Substitutions in a minibinder against a Hoylesella right-handed beta helix protein

The target is a right-handed beta helix domain-containing protein from Hoylesella.

Target sequence: MEIKSIERIDETNYQQYLDNGVVVITNTLVEEIDFIGYNFSEKVVIRNCLIRNLHITGCWFEGGLIFEQCVVTDFTEHEMGGHNEEEIHIRYNVFCCFFDSFDCQFHAKVFVHNNIFIKGTSLKGNAGKPFENSFDNGLEEYDNIGKLDLD

Starting binder sequence: MVKEGELEVYEEDGSVYLNIGEYRIEYTESGEALIYDEETDELIYKGYTPKESLELHKRYVEELEQ

Predicted structure:
């Protein structure tokens, strides 16, 4: 299997990863993924990648997301996100940084399991506050290491 | 051993190890991701990854050593 290395994936070049209408990014070392403010109608699959910076603030995964078997080393932020009409799966990842997620509206069910959140995540944080994430059809989380309810 | 911020990464005996916080994660030739408590050496979790995960992490070590 070929391991790829790329400096940056963003809304201007992600189309090279389309496979039958699905965005498929696999087996890649990537310095920066920058989908800030981008609205994916396609299903997005990111599998077996090592990512330094993951910028998905304001990013909508309308077609769903599978984010699995990745390592994110330096930065992750998913604010004002979600808007998924298909399921989101975050599983079997190592997040070496704080997974900052707040003010997201998740519609279809979200599964978060078997991840290591070395510095925790705000995914279930901000309880009772305006920035709390909403999960219209539920959040199923299990077998994660690290705190899920940091602010 | 190569460091990227707080992350220490090294290859040993065919595996790649990622040390971060109180954990040591081993990616093996057989497609395992083994998570150990770094202080006690206790195996906390045994997961499975594609075999390509080891190759990915080996490539990462190589790029950091440049």
């Amino acid at each position: 299997m070929e391991i790829k290395s790329i400096e940056r994936i963003d809304e201007t070049n992600y189309q090279q990863y389309l496979d039958n209408g699905v965005v498929v990014i696999t087996n890649t070392l990537v310095e920066e993924i920058d989908f800030i403010g981008y609205n994916f109608s396609e299903k997005v699959v990111i599998r077996n990648c090592l990512i330094r910076n993951l910028h998905i603030t304001g990013c909508w995964f309308e077609g769903g997301l599978i984010f699995e078997q990745c390592v994110v080393t330096d930065f992750t932020e998913h604010e004002m996100g979600g808007h998924n009409e298909e399921e989101i799966h975050i599983r079997y990842n190592v997040f070496c940084c704080f997974f900052d997620s707040f003010d997201c509206q998740f519609h279809a069910k979200v599964f978060v399991h078997n991840n290591i959140f070395i510095k925790g995540t705000s995914l279930k944080g901000n309880a009772g506050k305006p920035f709390e994430n909403s999960f219209d059809n539920g959040l199923e989380e299990y077998d994660n290491i690290g705190k899920l309810d940091l602010d | 051993m190569v460091k990227e911020g707080e992350l220490e990464v090294y290859e040993e005996d065919g595996s790649v190890y990622l040390n971060i916080g109180e954990y040591r994660i081993e990616y093996t030739e057989s497609g395992e991701a083994l998570i150990y408590d770094e202080e006690t050496d206790e195996l906390i979790y045994k997961g499975y990854t594609p075999k390509e995960s080891l190759e990915l992490h080996k490539r990462y070590v190589e790029e950091l050593e440049q």

All structures and effects on binding are computed predictions, not measurements.

1. Y45→V, in strand 6 of the binder, lowers predicted affinity relative to the starting design. The tyrosine only grazes target Y92 and N114, whereas valine lies against target I116 and I145 in a shifted pose. Binder E6 loses its salt bridge to target K119, and binder L18 leaves target V71. These losses may outweigh the new hydrophobic contacts, and the starting design remains the running best.

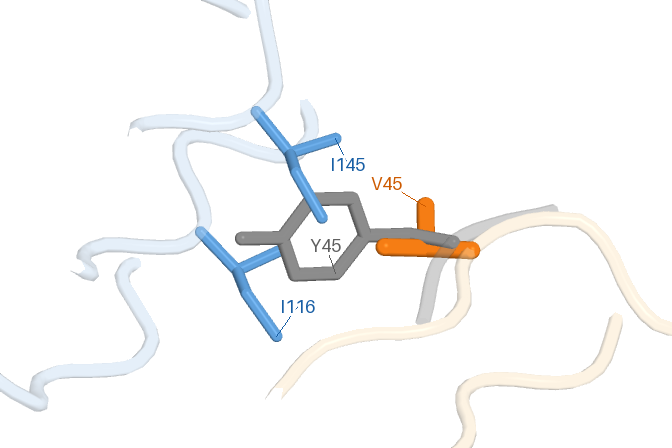
Y45→V near target I116 and I145, with the old binder laid onto the new pose (old side chain gray, new orange, target residues blue). Each close-up shows one of several predicted models, with close polar atoms joined by dashes; the text goes by what most predictions agree on, which may be fewer bonds.

2. H57→E, in the binder's helix, makes the modelled interaction much weaker. The histidine sits at the fringe of target L50 and V71, and with glutamate the binder cannot be placed reliably. Such light contacts do not explain so large an effect, although a negative charge beside hydrophobic residues may be costly.

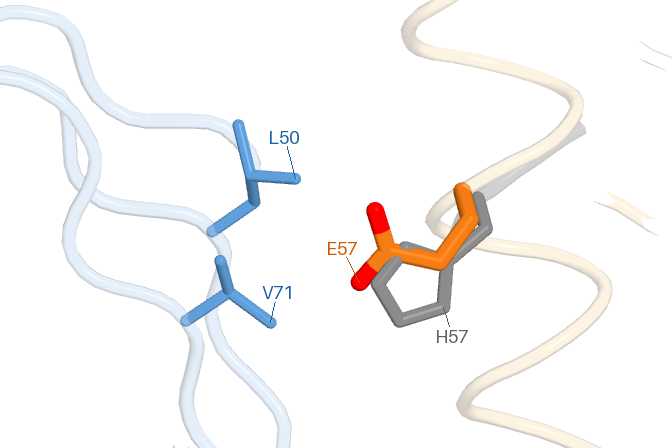
H57→E with target L50 and V71.

3. With Y60→F, also in the helix, predicted binding is essentially unchanged. Phenylalanine rests on target L29 and L50 just as tyrosine does, which suggests that the hydroxyl adds little on this nonpolar patch. The running best keeps Y60.

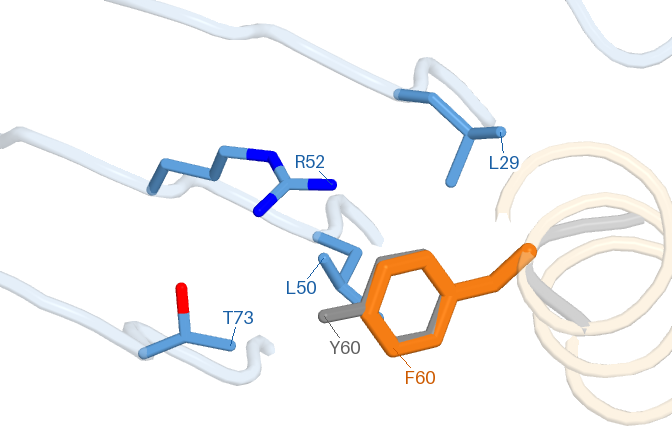
Y60→F with target L29, L50, R52 and T73.

4. Y60→L, at the same position, gives far lower predicted affinity. The tyrosine covers target L29 and L50, but the leucine variant has no dependable pose. Since phenylalanine is tolerated, the position appears to need the reach or flat face of an aromatic ring as well as hydrophobicity.

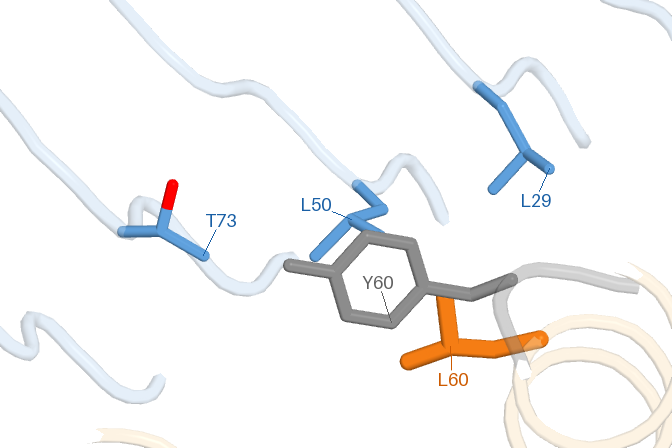
Y60→L with target L29, L50 and T73.

5. The helix substitution L56→I sharply reduces predicted binding. Leucine nestles among target I3, N27, T28, L29, N48, C49 and L50, while isoleucine leaves the binder's placement uncertain. The two side chains have the same size, so shape is the likely cause: isoleucine branches next to the backbone, which may suit neither this pocket nor the helix.

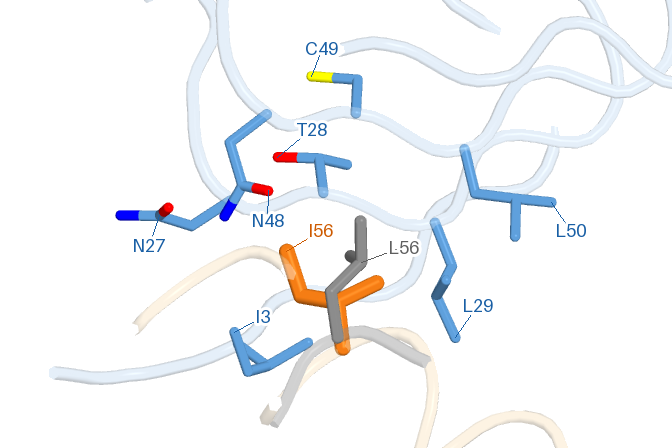
L56→I, laid onto the earlier design's pose, with target I3, N27, T28, L29, N48, C49 and L50.

6. After E52→V, near the start of the helix, the modelled interaction gets far weaker. Glutamate lies against target M1 and N27 without a salt bridge, and no credible complex emerges with valine. A short, branched, nonpolar side chain may fit this partly polar edge poorly, and it is also less favorable in a helix.

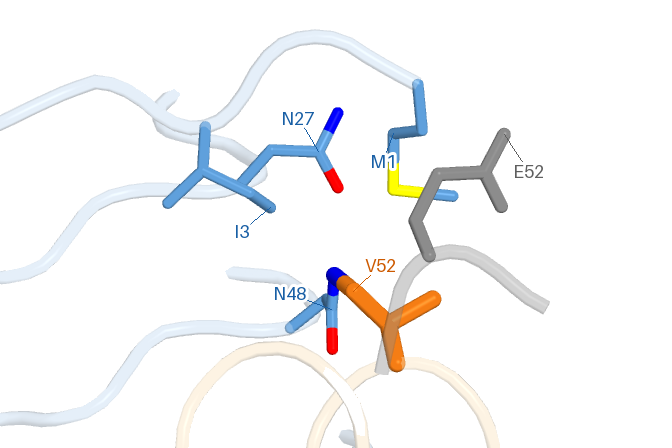
E52→V with target M1, I3, N27 and N48.

7. E63→Y, toward the end of the helix, lowers predicted affinity by a wide margin. Glutamate hydrogen-bonds to target S5 and leans on target L29, whereas the tyrosine variant finds no settled pose. The bulky ring may be unable to reproduce the contacts of a flexible polar side chain.

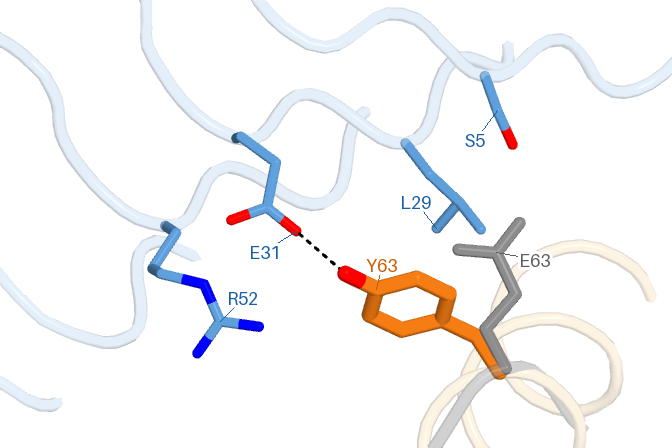
E63→Y with target S5, L29, E31 and R52.

8. E4→H, in strand 1, makes the modelled interaction much stronger. Glutamate forms a salt bridge with target R52 but also sits close to the negative charge of target D74. Histidine fits against target R52, T73 and D74 and hydrogen-bonds to D74. Replacing repulsion with a hydrogen bond and closer packing appears to be worth more than the salt bridge. This variant becomes the running best.

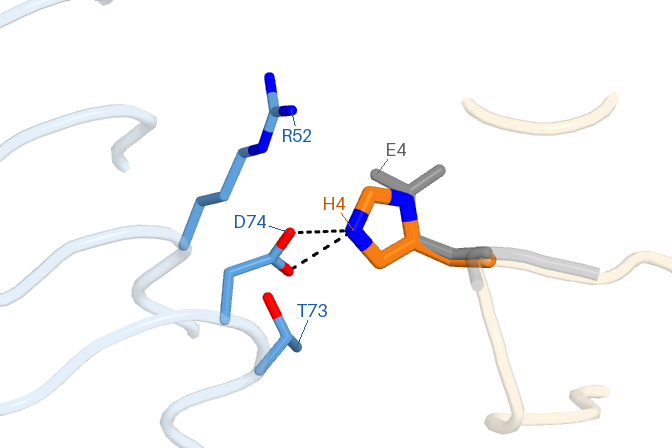
E4→H with target R52, T73 and D74.

9. With T49→L, in the loop before the helix, predicted binding is greatly reduced from the new running best. Threonine only brushes target Q69, yet the leucine variant cannot be positioned with confidence. The contacts do not account for this. Threonine often caps the start of a helix, so a role in the binder's own structure is possible.

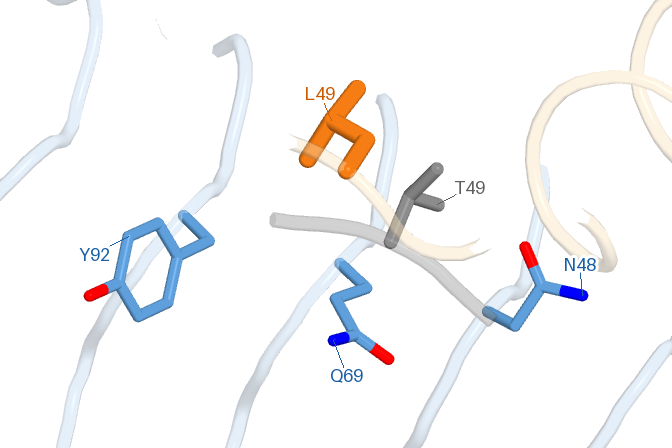
T49→L with target N48, Q69 and Y92.

10. The variant carrying E55→V in the helix has much lower predicted affinity. Glutamate lies along target I3, and valine yields no trustworthy pose, although a nonpolar residue might seem to suit that neighbor. As at binder position 52, shorter reach or poorer helix formation could be responsible.

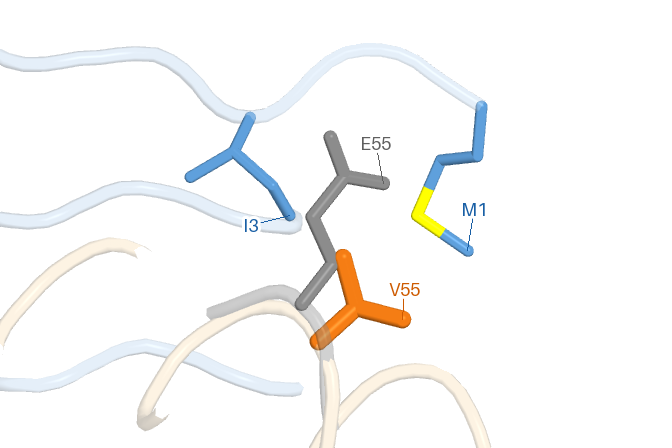
E55→V with target M1 and I3.

11. L56→A greatly weakens the modelled interaction. In the running best, this helix leucine contacts target I3, N27, T28, L29, N48 and C49, and with alanine the binding arrangement is unresolved. A methyl group presumably leaves most of the pocket empty. Together with the isoleucine result, this suggests that both volume and shape matter here.

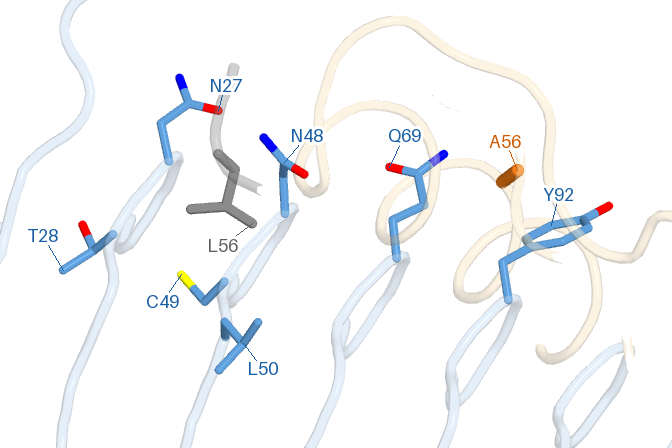
L56→A, laid onto the earlier design's pose, with target residues including N27, T28, N48 and C49.

12. With G47→F, in strand 6, predicted affinity is higher. Glycine makes no consistent contact with the target, whereas phenylalanine reaches target Y92. Contact between the two aromatic side chains plausibly buries surface that was previously unused. F47 joins H4 in the running best.

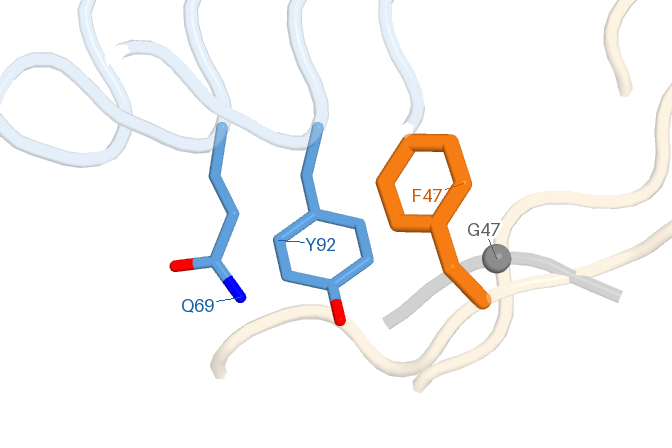
G47→F with target Q69 and Y92.

13. F47→K, at the same site, reduces predicted binding. Lysine still touches target Y92, so the presence of a contact is not enough. Its flexible, charged side chain probably covers the tyrosine less effectively than a rigid nonpolar ring, and F47 is retained.

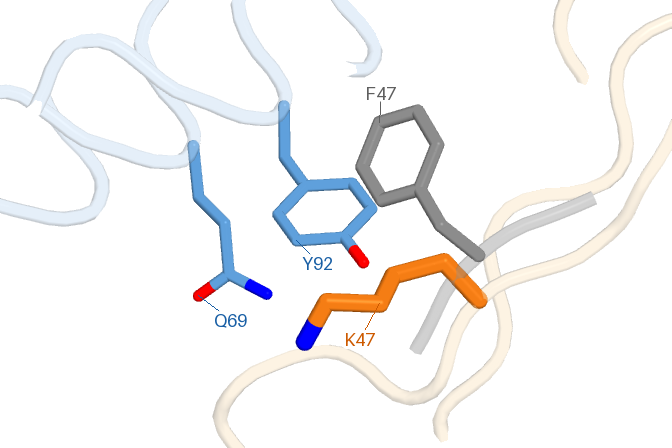
F47→K with target Q69 and Y92.

14. After Y48→K, next along strand 6, the modelled interaction gets stronger. Both residues make the same backbone hydrogen bond to target Q69, so the local contacts do not explain the gain. Elsewhere, binder I44 meets target I145 and binder P50 leaves target Q69, which may reflect a small adjustment in fit. K48 is carried forward with H4 and F47.

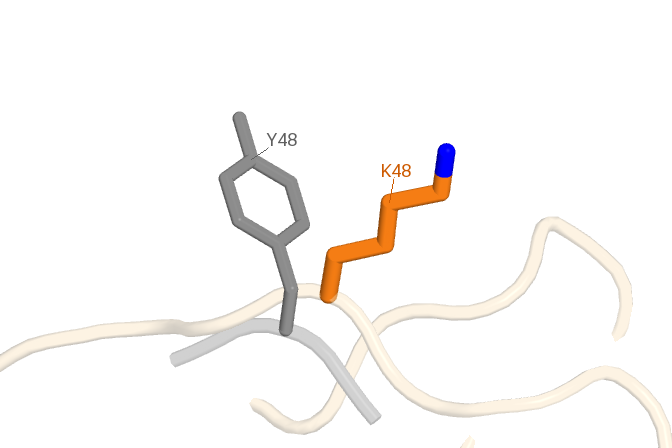
Y48→K, with no target residue close enough to be drawn.

15. I35→L, in strand 5, gives lower predicted affinity. Leucine keeps the contact with target I116 and adds target I145, but binder Y23 loses I145 and binder I25 loses I116. Binder H4 also loses its packing against target D74. New hydrogen bonds from binder H4 to target R52 and binder Y45 to target N114, and a contact between binder L7 and target T73, apparently fail to compensate. Leucine may gain its contact at its neighbors' expense.

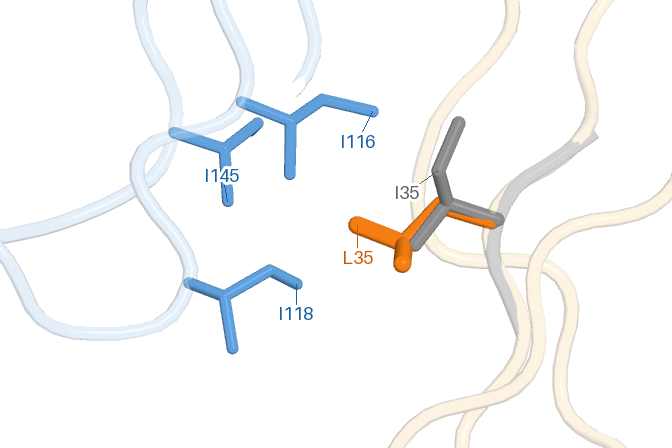
I35→L with target I116, I118 and I145, the old binder laid onto the new pose.

16. Y23→V, in strand 4, leaves predicted binding about the same. Tyrosine lies across target I118 and I145, while valine contacts target I116 instead. One hydrophobic contact seems able to stand in for another on this isoleucine-rich surface. The running best keeps Y23.

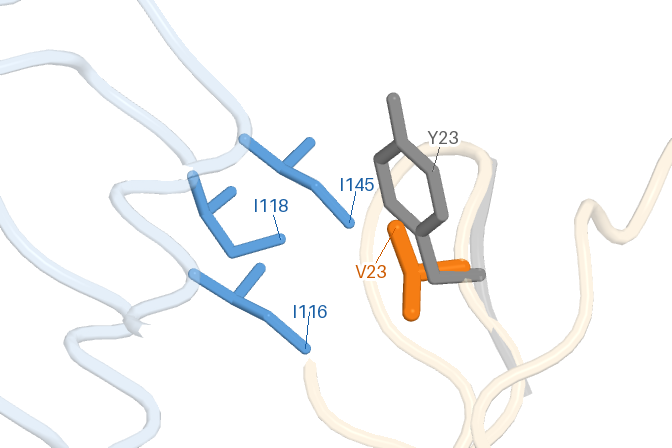
Y23→V with target I116, I118 and I145.

17. The helix substitution R59→A has little effect on predicted affinity. Alanine preserves the contact with target I3, suggesting that arginine's length and charge are dispensable. Nearby, binder Y60 gains target L29, while binder E63 loses its contacts with target S5 and L29 and approaches the like charge of target E31. The substitution is not carried forward.

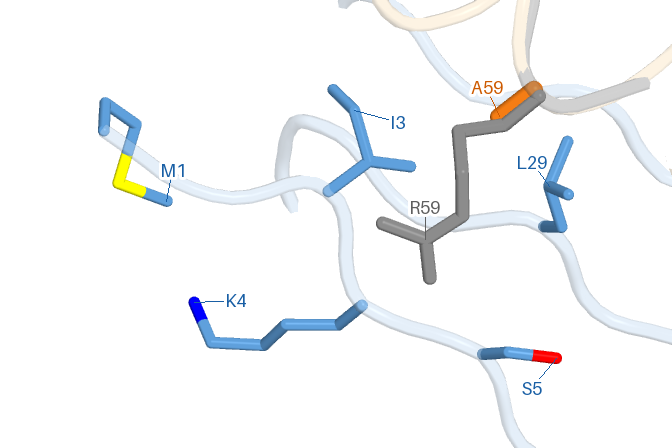
R59→A with target M1, I3, K4, S5 and L29.

18. With I20→L, in strand 3, the modelled interaction gets weaker. Isoleucine sits against target C96 and I118. Leucine keeps I118 but exchanges C96 for target V94, and binder L56 loses touch with target N27. Branching next to the backbone, which generally suits strands, may give isoleucine the better fit here.

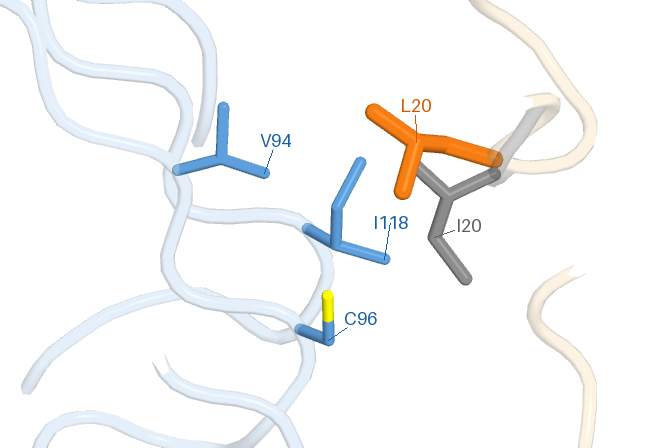
I20→L with target V94, C96 and I118.

19. E63→R, a charge reversal in the helix, leaves predicted binding effectively unchanged. Arginine keeps the hydrogen bond to target S5 and the contact with target L29, and adds a salt bridge to target E31. Binder Y60 gains target L29, while binder L56 loses target N27. The changes may offset each other, or the salt bridge may contribute little, and E63 is retained.

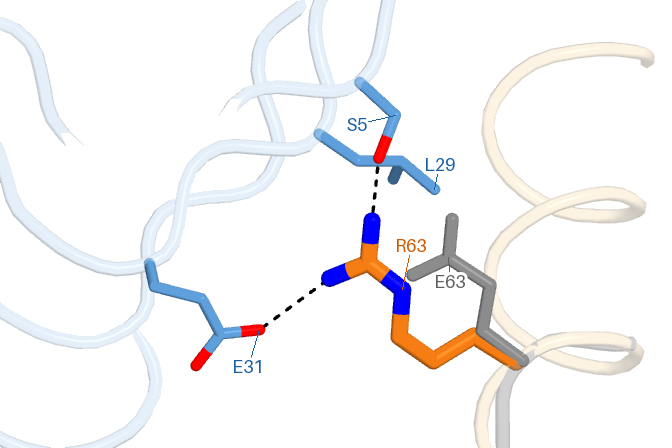
E63→R with target S5, L29 and E31.

The best design overall is variant 14, which combines E4→H, G47→F and Y48→K. Its predicted affinity is far higher than that of the starting design, and its interface is modelled with confidence.

Final binder sequence: MVKHGELEVYEEDGSVYLNIGEYRIEYTESGEALIYDEETDELIYKFKTPKESLELHKRYVEELEQ

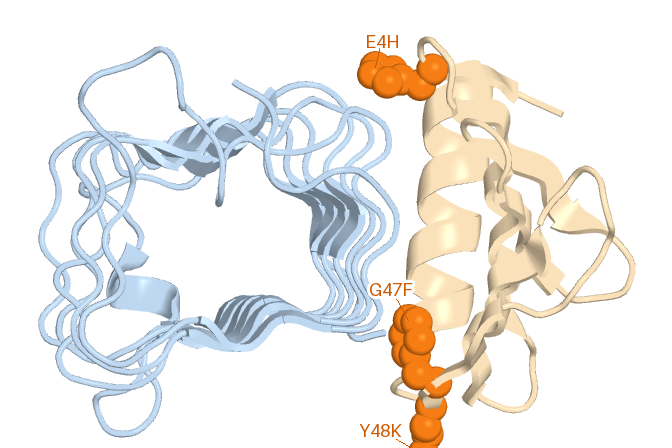
The final complex, with the target pale blue, the binder pale orange and the side chains that differ from the start as orange spheres.

On this target, the predictions favor a helix anchored by binder L56 in the pocket around target I3, N27, L29 and N48, with an aromatic residue at binder position 60 over target L50. Binder position 63 accepts a flexible polar side chain of either charge that can hydrogen-bond to target S5. In the binder's sheet, isoleucine is preferred to leucine at positions 20 and 35, facing target C96, I116 and I118. Histidine at binder position 4, beside target D74, gives the largest predicted gain. Phenylalanine at position 47, against target Y92, adds to it, as does lysine at position 48 for less clear reasons. Binder positions 23 and 59 tolerate the smaller residues tried.

The predictions disfavor glutamate at binder positions 4 and 57, isoleucine or alanine at 56, leucine at 60, tyrosine at 63, and valine in place of the helix glutamates at 52 and 55. They also favor keeping binder Y45, T49 and H57, where the substitutions tried reduce predicted binding even though the original side chains make only marginal contact beforehand.